# Mutating a nanobody against UPF0319 protein DPV98_01990

The target is UPF0319 protein DPV98_01990 from Pasteurellaceae, possibly a single domain of it.

Target sequence: MKLAKLMMTTTACLVATFATAGTLKTPNSVEMLALDGQSVKRWENVQINDTKTHQVVVSVGDIVDGKYFSMNPIVLTFEGTNEEMTLVVPQFRSSHDVNKFQANPTFKIQTASGKEIPFKQDMLKGEGFAPNSRIEDNLVKYNASKGVAAVPAFVNATFEAKGQIVVETKNVKEEQLQLLFSKADKETQQRFLEWAKKNAK

Starting nanobody, numbered sequentially: QVQLVESGGGLVQAGGSLRLSCTASGRTSSIDLMAWFRQAPGKEREFLATVRWSDGKPYYMDSVKGRFTISRDKGKNTVYLQMDSLKPEDTAVYYCTAKPTDGDRRFYWGQGTQVTVSS

The two are predicted to dock like this:
Amino acid sequence: MKLAKLMMTTTACLVATFATAGTLKTPNSVEMLALDGQSVKRWENVQINDTKTHQVVVSVGDIVDGKYFSMNPIVLTFEGTNEEMTLVVPQFRSSHDVNKFQANPTFKIQTASGKEIPFKQDMLKGEGFAPNSRIEDNLVKYNASKGVAAVPAFVNATFEAKGQIVVETKNVKEEQLQLLFSKADKETQQRFLEWAKKNAK
Amino acid sequence: QVQLVESGGGLVQAGGSLRLSCTASGRTSSIDLMAWFRQAPGKEREFLATVRWSDGKPYYMDSVKGRFTISRDKGKNTVYLQMDSLKPEDTAVYYCTAKPTDGDRRFYWGQGTQVTVSS
């Protein structure tokens, strides 16, 4: 049937949805451990490209006069921007600078335009022998607490990264089933399809 | 960016020796120091030794002082860790790091090399 006239439209609207990259830059002395309840891979930049609430977890450490120091993880919670941001820490030139920072950790978050971002900070107390090695588990506990930098919504973000989703099972709708199916890996999808064929009501 | 590749790990009997190497590539003209860390299963990452890039001056943690020797070859952009008198407690993944002179970046880290010391 050749009578369907396209009134045109071969306008390939390339909706170029290039997100404006918002990088949170950190100095040498800072290791980023988590973003919004999820651990980050070593050596990856952190992207914050909106004005919503965000939470980062950092470890400050440096080698000063041949001695290594490292802080317990510190939680910073702030409203993001679409600008590049820089996390500012003091320079550590001597053991005096290190001792001062260890006693009272100080930070600034500055945008590329020079604006300072207000934030909340708190120290993440880890459980067990290796507090930095269980960041997601410790962060789940922290974000469920009354800590000044806690964000309860990021407890669920951690579970989503682990493939766990909390779903209310009353009144299950097609959209909820589609969402859960789309998040499963291929092998799980295939197994579900086999089960569903046999058990459809 | 600086990329770091460790080598020289392996299996060795207690009392034996290994020499680790780590070669830096990329923007290496801005290295301030290189260092070795290790991480055993279920433990925190442990700092071992550092070498200042400009003059090769080494610094050691007490736990490895006298047994481990850090050195560097500026021309090859390589740091070494000579490990002598190895103990089963030295079993870990060993990581090389590089600290830039003028970056607002974290330490650069290698992927690690496994060292296993059998008793």

All structures and binding effects here are computed rather than measured, and may be mistaken.

## 1. R106Y

Given R106Y in CDR3, the variant is expected to fall far short of the starting design in binding. The arginine lies against target V30 and E31, whereas the tyrosine variant yields no reliable pose. A rigid, neutral ring may be a poor substitute for a flexible, positive side chain beside a glutamate.

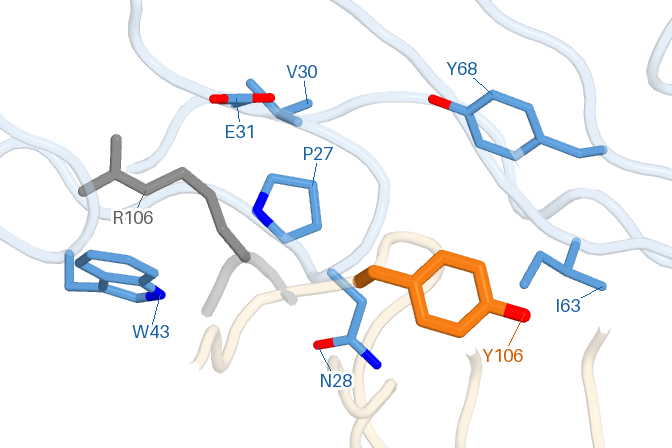
R106Y overlaid on the earlier pose near target V30, E31 and W43, with the old side chain gray, the new one orange and target residues blue. Here and below, any dashes link polar atoms that lie close in one sampled model; the discussion ignores those that don't recur across predictions.

## 2. R106N

With R106N, the nanobody is predicted to bind more loosely. Again the complex cannot be placed with confidence, so no new contacts can replace the arginine's on target V30 and E31 in the model. Since both a large aromatic and a small polar residue fall short, arginine's reach or charge probably matters.

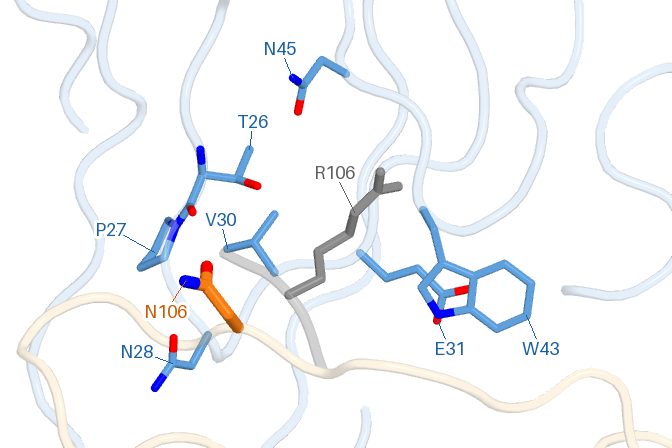
R106N overlaid on the earlier pose near target V30, E31 and W43.

## 3. L33E

The computed effect of L33E in CDR1 is strongly negative for binding. Leucine makes a hydrophobic contact with target I63, and the glutamate variant has no dependable pose. Burying a carboxylate against isoleucine would cost it water without offering a polar partner, a likely reason for the drop.

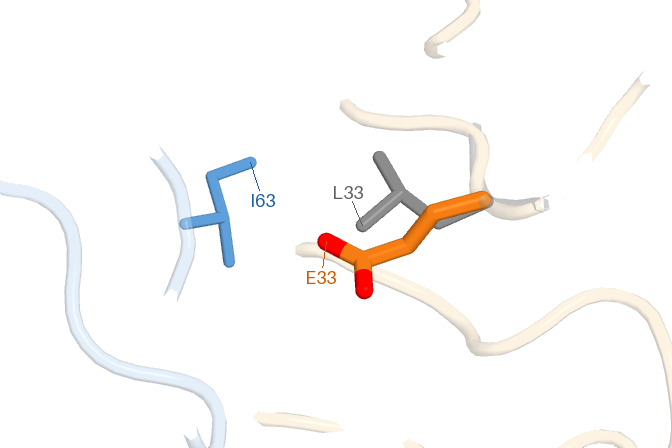
L33E overlaid on the earlier pose beside target I63.

## 4. D104L

Given D104L in CDR3, the variant is expected to surpass the starting design. Aspartate rests against target K25, while leucine only grazes target T26 and P27. Elsewhere, binder R106 gains a hydrogen bond to target T26, and binder F107 meets target N28. The benefit may therefore come from how the loop settles more than from leucine's own contacts. This variant becomes the working design.

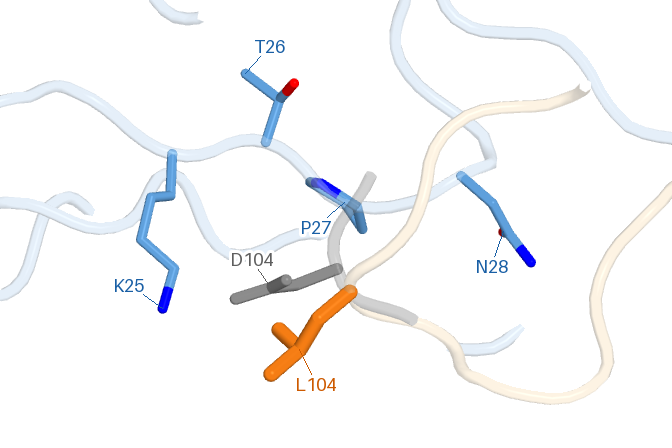
D104L beside target K25, T26, P27 and N28.

## 5. G103S

With G103S in CDR3, predicted binding stays about level with the working design. Glycine and serine form the same backbone-to-backbone hydrogen bond with target N28. That bond needs no side chain, and the hydroxyl adds no contact. G103S is not retained.

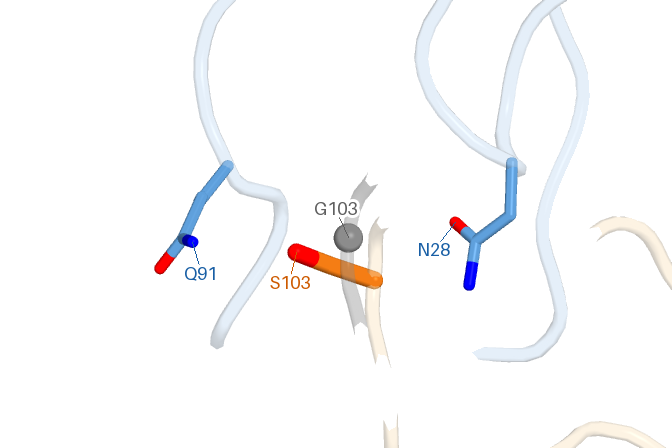
G103S near target N28 and Q91.

## 6. R52Y

Compared with the working design, R52Y in CDR2 is computed to favor binding. Arginine has no persistent contact with the target, but tyrosine hydrogen-bonds to the backbone of target G66. Its rigid ring plausibly presents the hydroxyl more steadily than arginine can present its mobile tip. R52Y joins D104L in the working design.

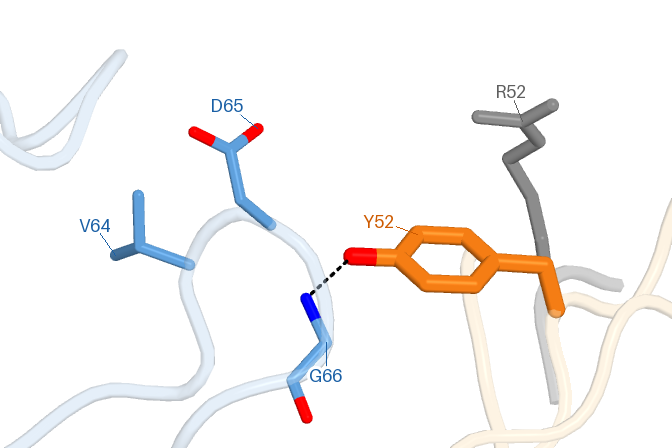
R52Y beside target V64, D65 and G66.

## 7. G103Y

Given G103Y, the variant is expected to bind better than the working design. Tyrosine preserves glycine's backbone bond with target N28 and adds contacts with target P27 and Q91, although binder R105 loses a backbone hydrogen bond to N28. Aromatic rings sit well against proline, and reaching this extra surface may explain why tyrosine helps where serine does not. G103Y is carried forward.

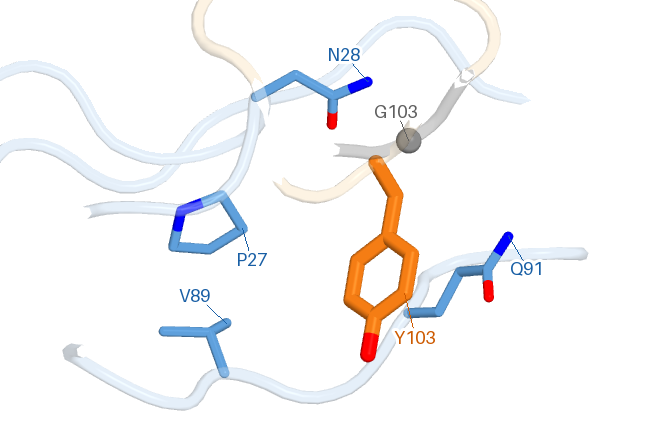
G103Y among target P27, N28, V89 and Q91.

## 8. F107L

With F107L in CDR3, the nanobody is predicted to bind much as the working design does. Phenylalanine touches target N28 and I63, and leucine keeps only N28. Binder T50 also loses contact with target G66. Meanwhile, new backbone hydrogen bonds link binder K43 to target S133, and binder D102 and R105 to target N28. These gains and losses may cancel, and F107 stays.

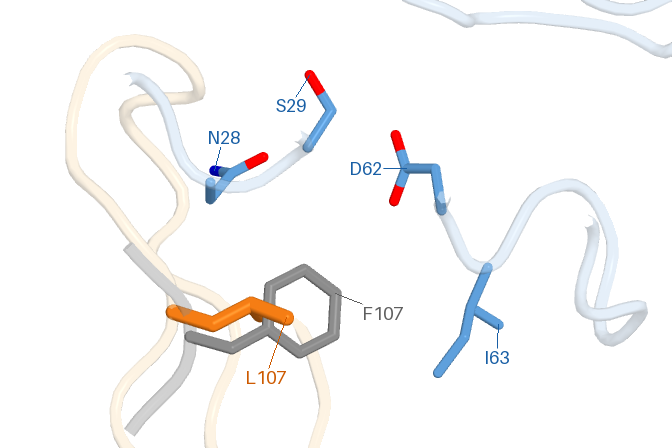
F107L near target N28, D62 and I63.

## 9. T50R

The computed outcome of T50R in CDR2 is a large loss of binding. Threonine fits against target I63 and G66, which arginine scarcely reaches. Binder F47 loses its contact with I63, and binder Y52 its hydrogen bond to G66. The long, charged side chain seems to disturb a closely fitted patch. T50 is kept.

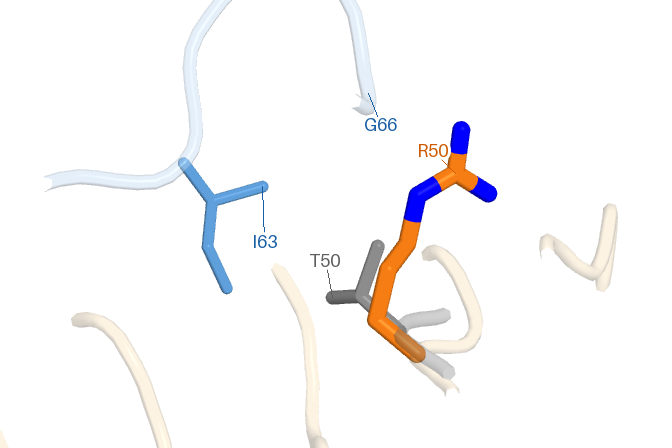
T50R beside target I63 and G66.

## 10. K99L

Given K99L in CDR3, the variant is expected to fall short of the working design. Lysine forms a salt bridge with target D62 and a hydrogen bond to the backbone of target I63. Leucine can make neither and simply rests on I63.

The surrounding loop contacts also change. Binder R105 takes over the salt bridge and pairs with the backbone of target S29, while binder F107 trades target N28 for G61. Binder Y103 loses its links to target N28 and Q91. Lysine thus appears to position CDR3 as well as to supply charge, and it stays.

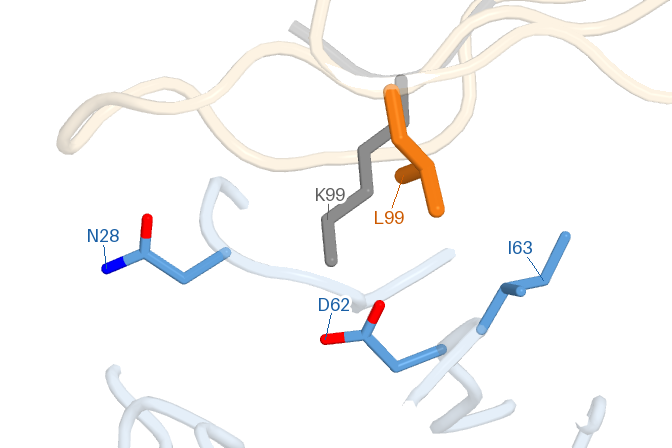
K99L near target N28, D62 and I63.

## 11. T50L

With T50L, predicted binding is far weaker than in the working design. Leucine retains threonine's contacts with target I63 and G66, yet binder F47 again loses I63. Because leucine is uncharged, bulk is a better explanation than charge for both results at this position. The mutation is dropped.

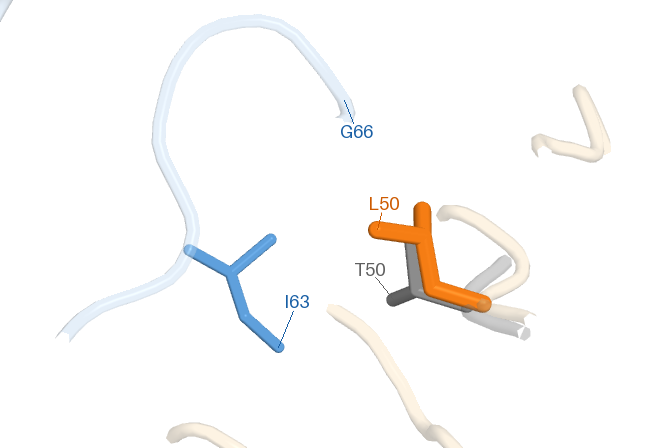
T50L beside target I63 and G66.

## 12. P100N

Against the working design, P100N in CDR3 is computed to be strongly unfavorable for binding. Proline nestles against target N28 and hydrogen-bonds to it through its backbone, whereas asparagine holds no lasting contact. Binder Y103 loses target P27, N28 and Q91, and the only gain is binder F107 touching target D62. Proline's restricted backbone probably keeps the loop in shape, and P100 remains.

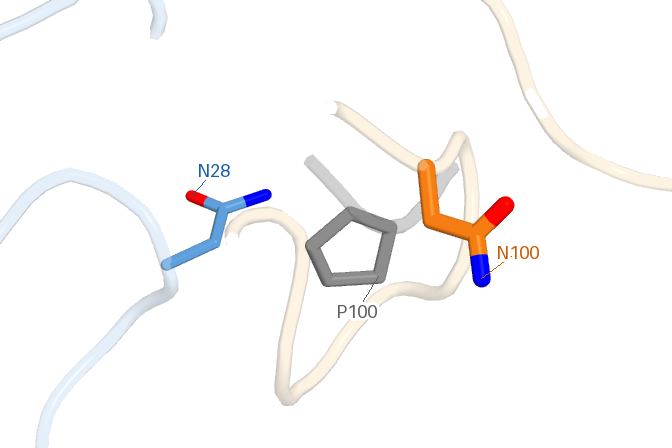
P100N beside target N28.

## 13. F107Y

Given F107Y, the variant is expected to roughly equal the working design in binding. Tyrosine keeps the contact with target N28 and exchanges phenylalanine's packing against target I63 for hydrogen bonds to target D62 and the I63 backbone. The new bonds may only repay the lost packing and the cost of removing water from the hydroxyl. F107Y is not adopted.

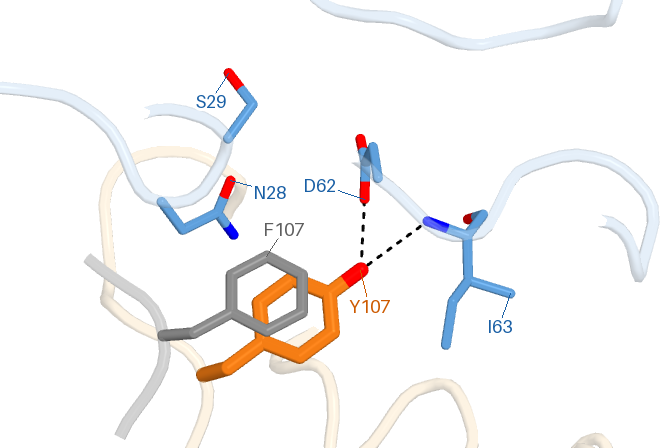
F107Y near target N28, D62 and I63.

## 14. R105K

With R105K in CDR3, the nanobody is predicted to bind about as tightly as the working design. Both residues pair backbone to backbone with target N28, and both are positive, so the exchange leaves the local chemistry largely intact. R105 is retained.

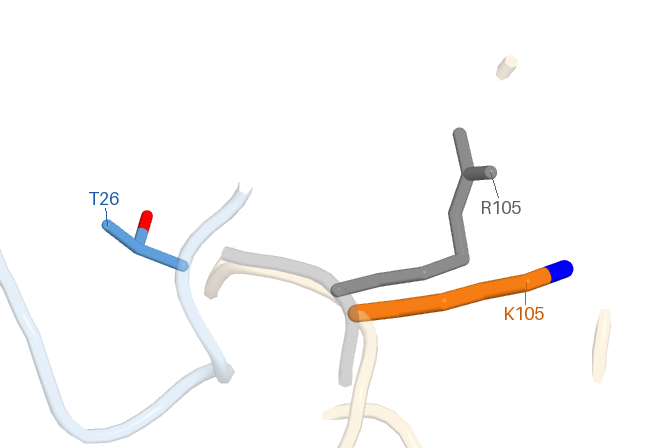
R105K with target T26.

## 15. T50I

The computed effect of T50I is strongly negative for binding. Isoleucine contacts target I63 and G66 as threonine does, but binder F47 once more separates from I63. Sharing threonine's branched shape is not enough. Every replacement tried here is larger and lacks the hydroxyl, so crowding is a likely cause, though a role for the hydroxyl cannot be excluded. T50 stays.

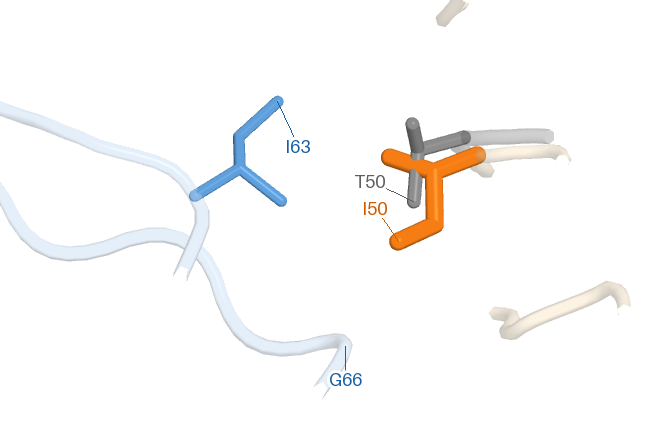
T50I beside target I63 and G66.

## The best design

The best design combines D104L, R52Y and G103Y. It is predicted to bind far better than the starting nanobody, with moderate confidence in the modelled interface.

Final sequence: QVQLVESGGGLVQAGGSLRLSCTASGRTSSIDLMAWFRQAPGKEREFLATVYWSDGKPYYMDSVKGRFTISRDKGKNTVYLQMDSLKPEDTAVYYCTAKPTDYLRRFYWGQGTQVTVSS

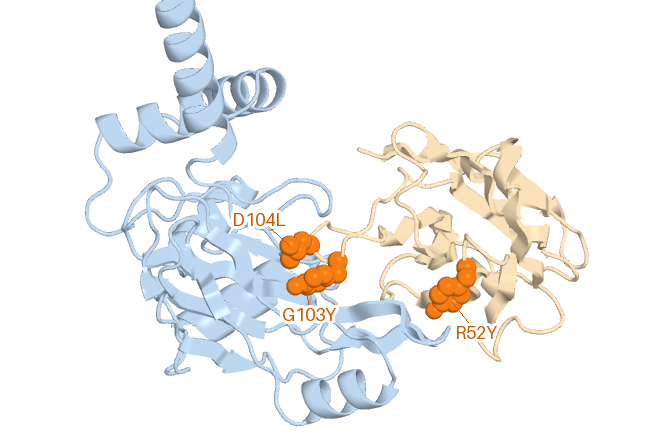
The final complex, with the target pale blue, the binder pale orange and side chains that differ from the start as orange spheres.

## What the target wants

The predictions favor a close fit around target I63, supplied by binder L33, F47, T50 and F107. Beside it, they favor lysine at binder 99 for target D62, and tyrosine at binder 52 for the backbone of target D65 and G66.

At the target's P27–N28 loop, the preferred CDR3 has proline at 100, tyrosine at 103 and leucine rather than aspartate at 104. Arginine is favored at binder 106, which in the final model engages target R42 and W43. Binder 105 tolerates lysine, and 107 tolerates leucine or tyrosine, without predicted gain.

Framework residues complete the modelled interface, though none was varied. Binder F37 and F47 meet target Y68, E44 meets target A130 and P131, R45 pairs with target E31, and W109 lies against target R42 and W43.

The predictions argue against a negative charge at binder 33, larger residues at 50, and giving up K99, P100 or R106.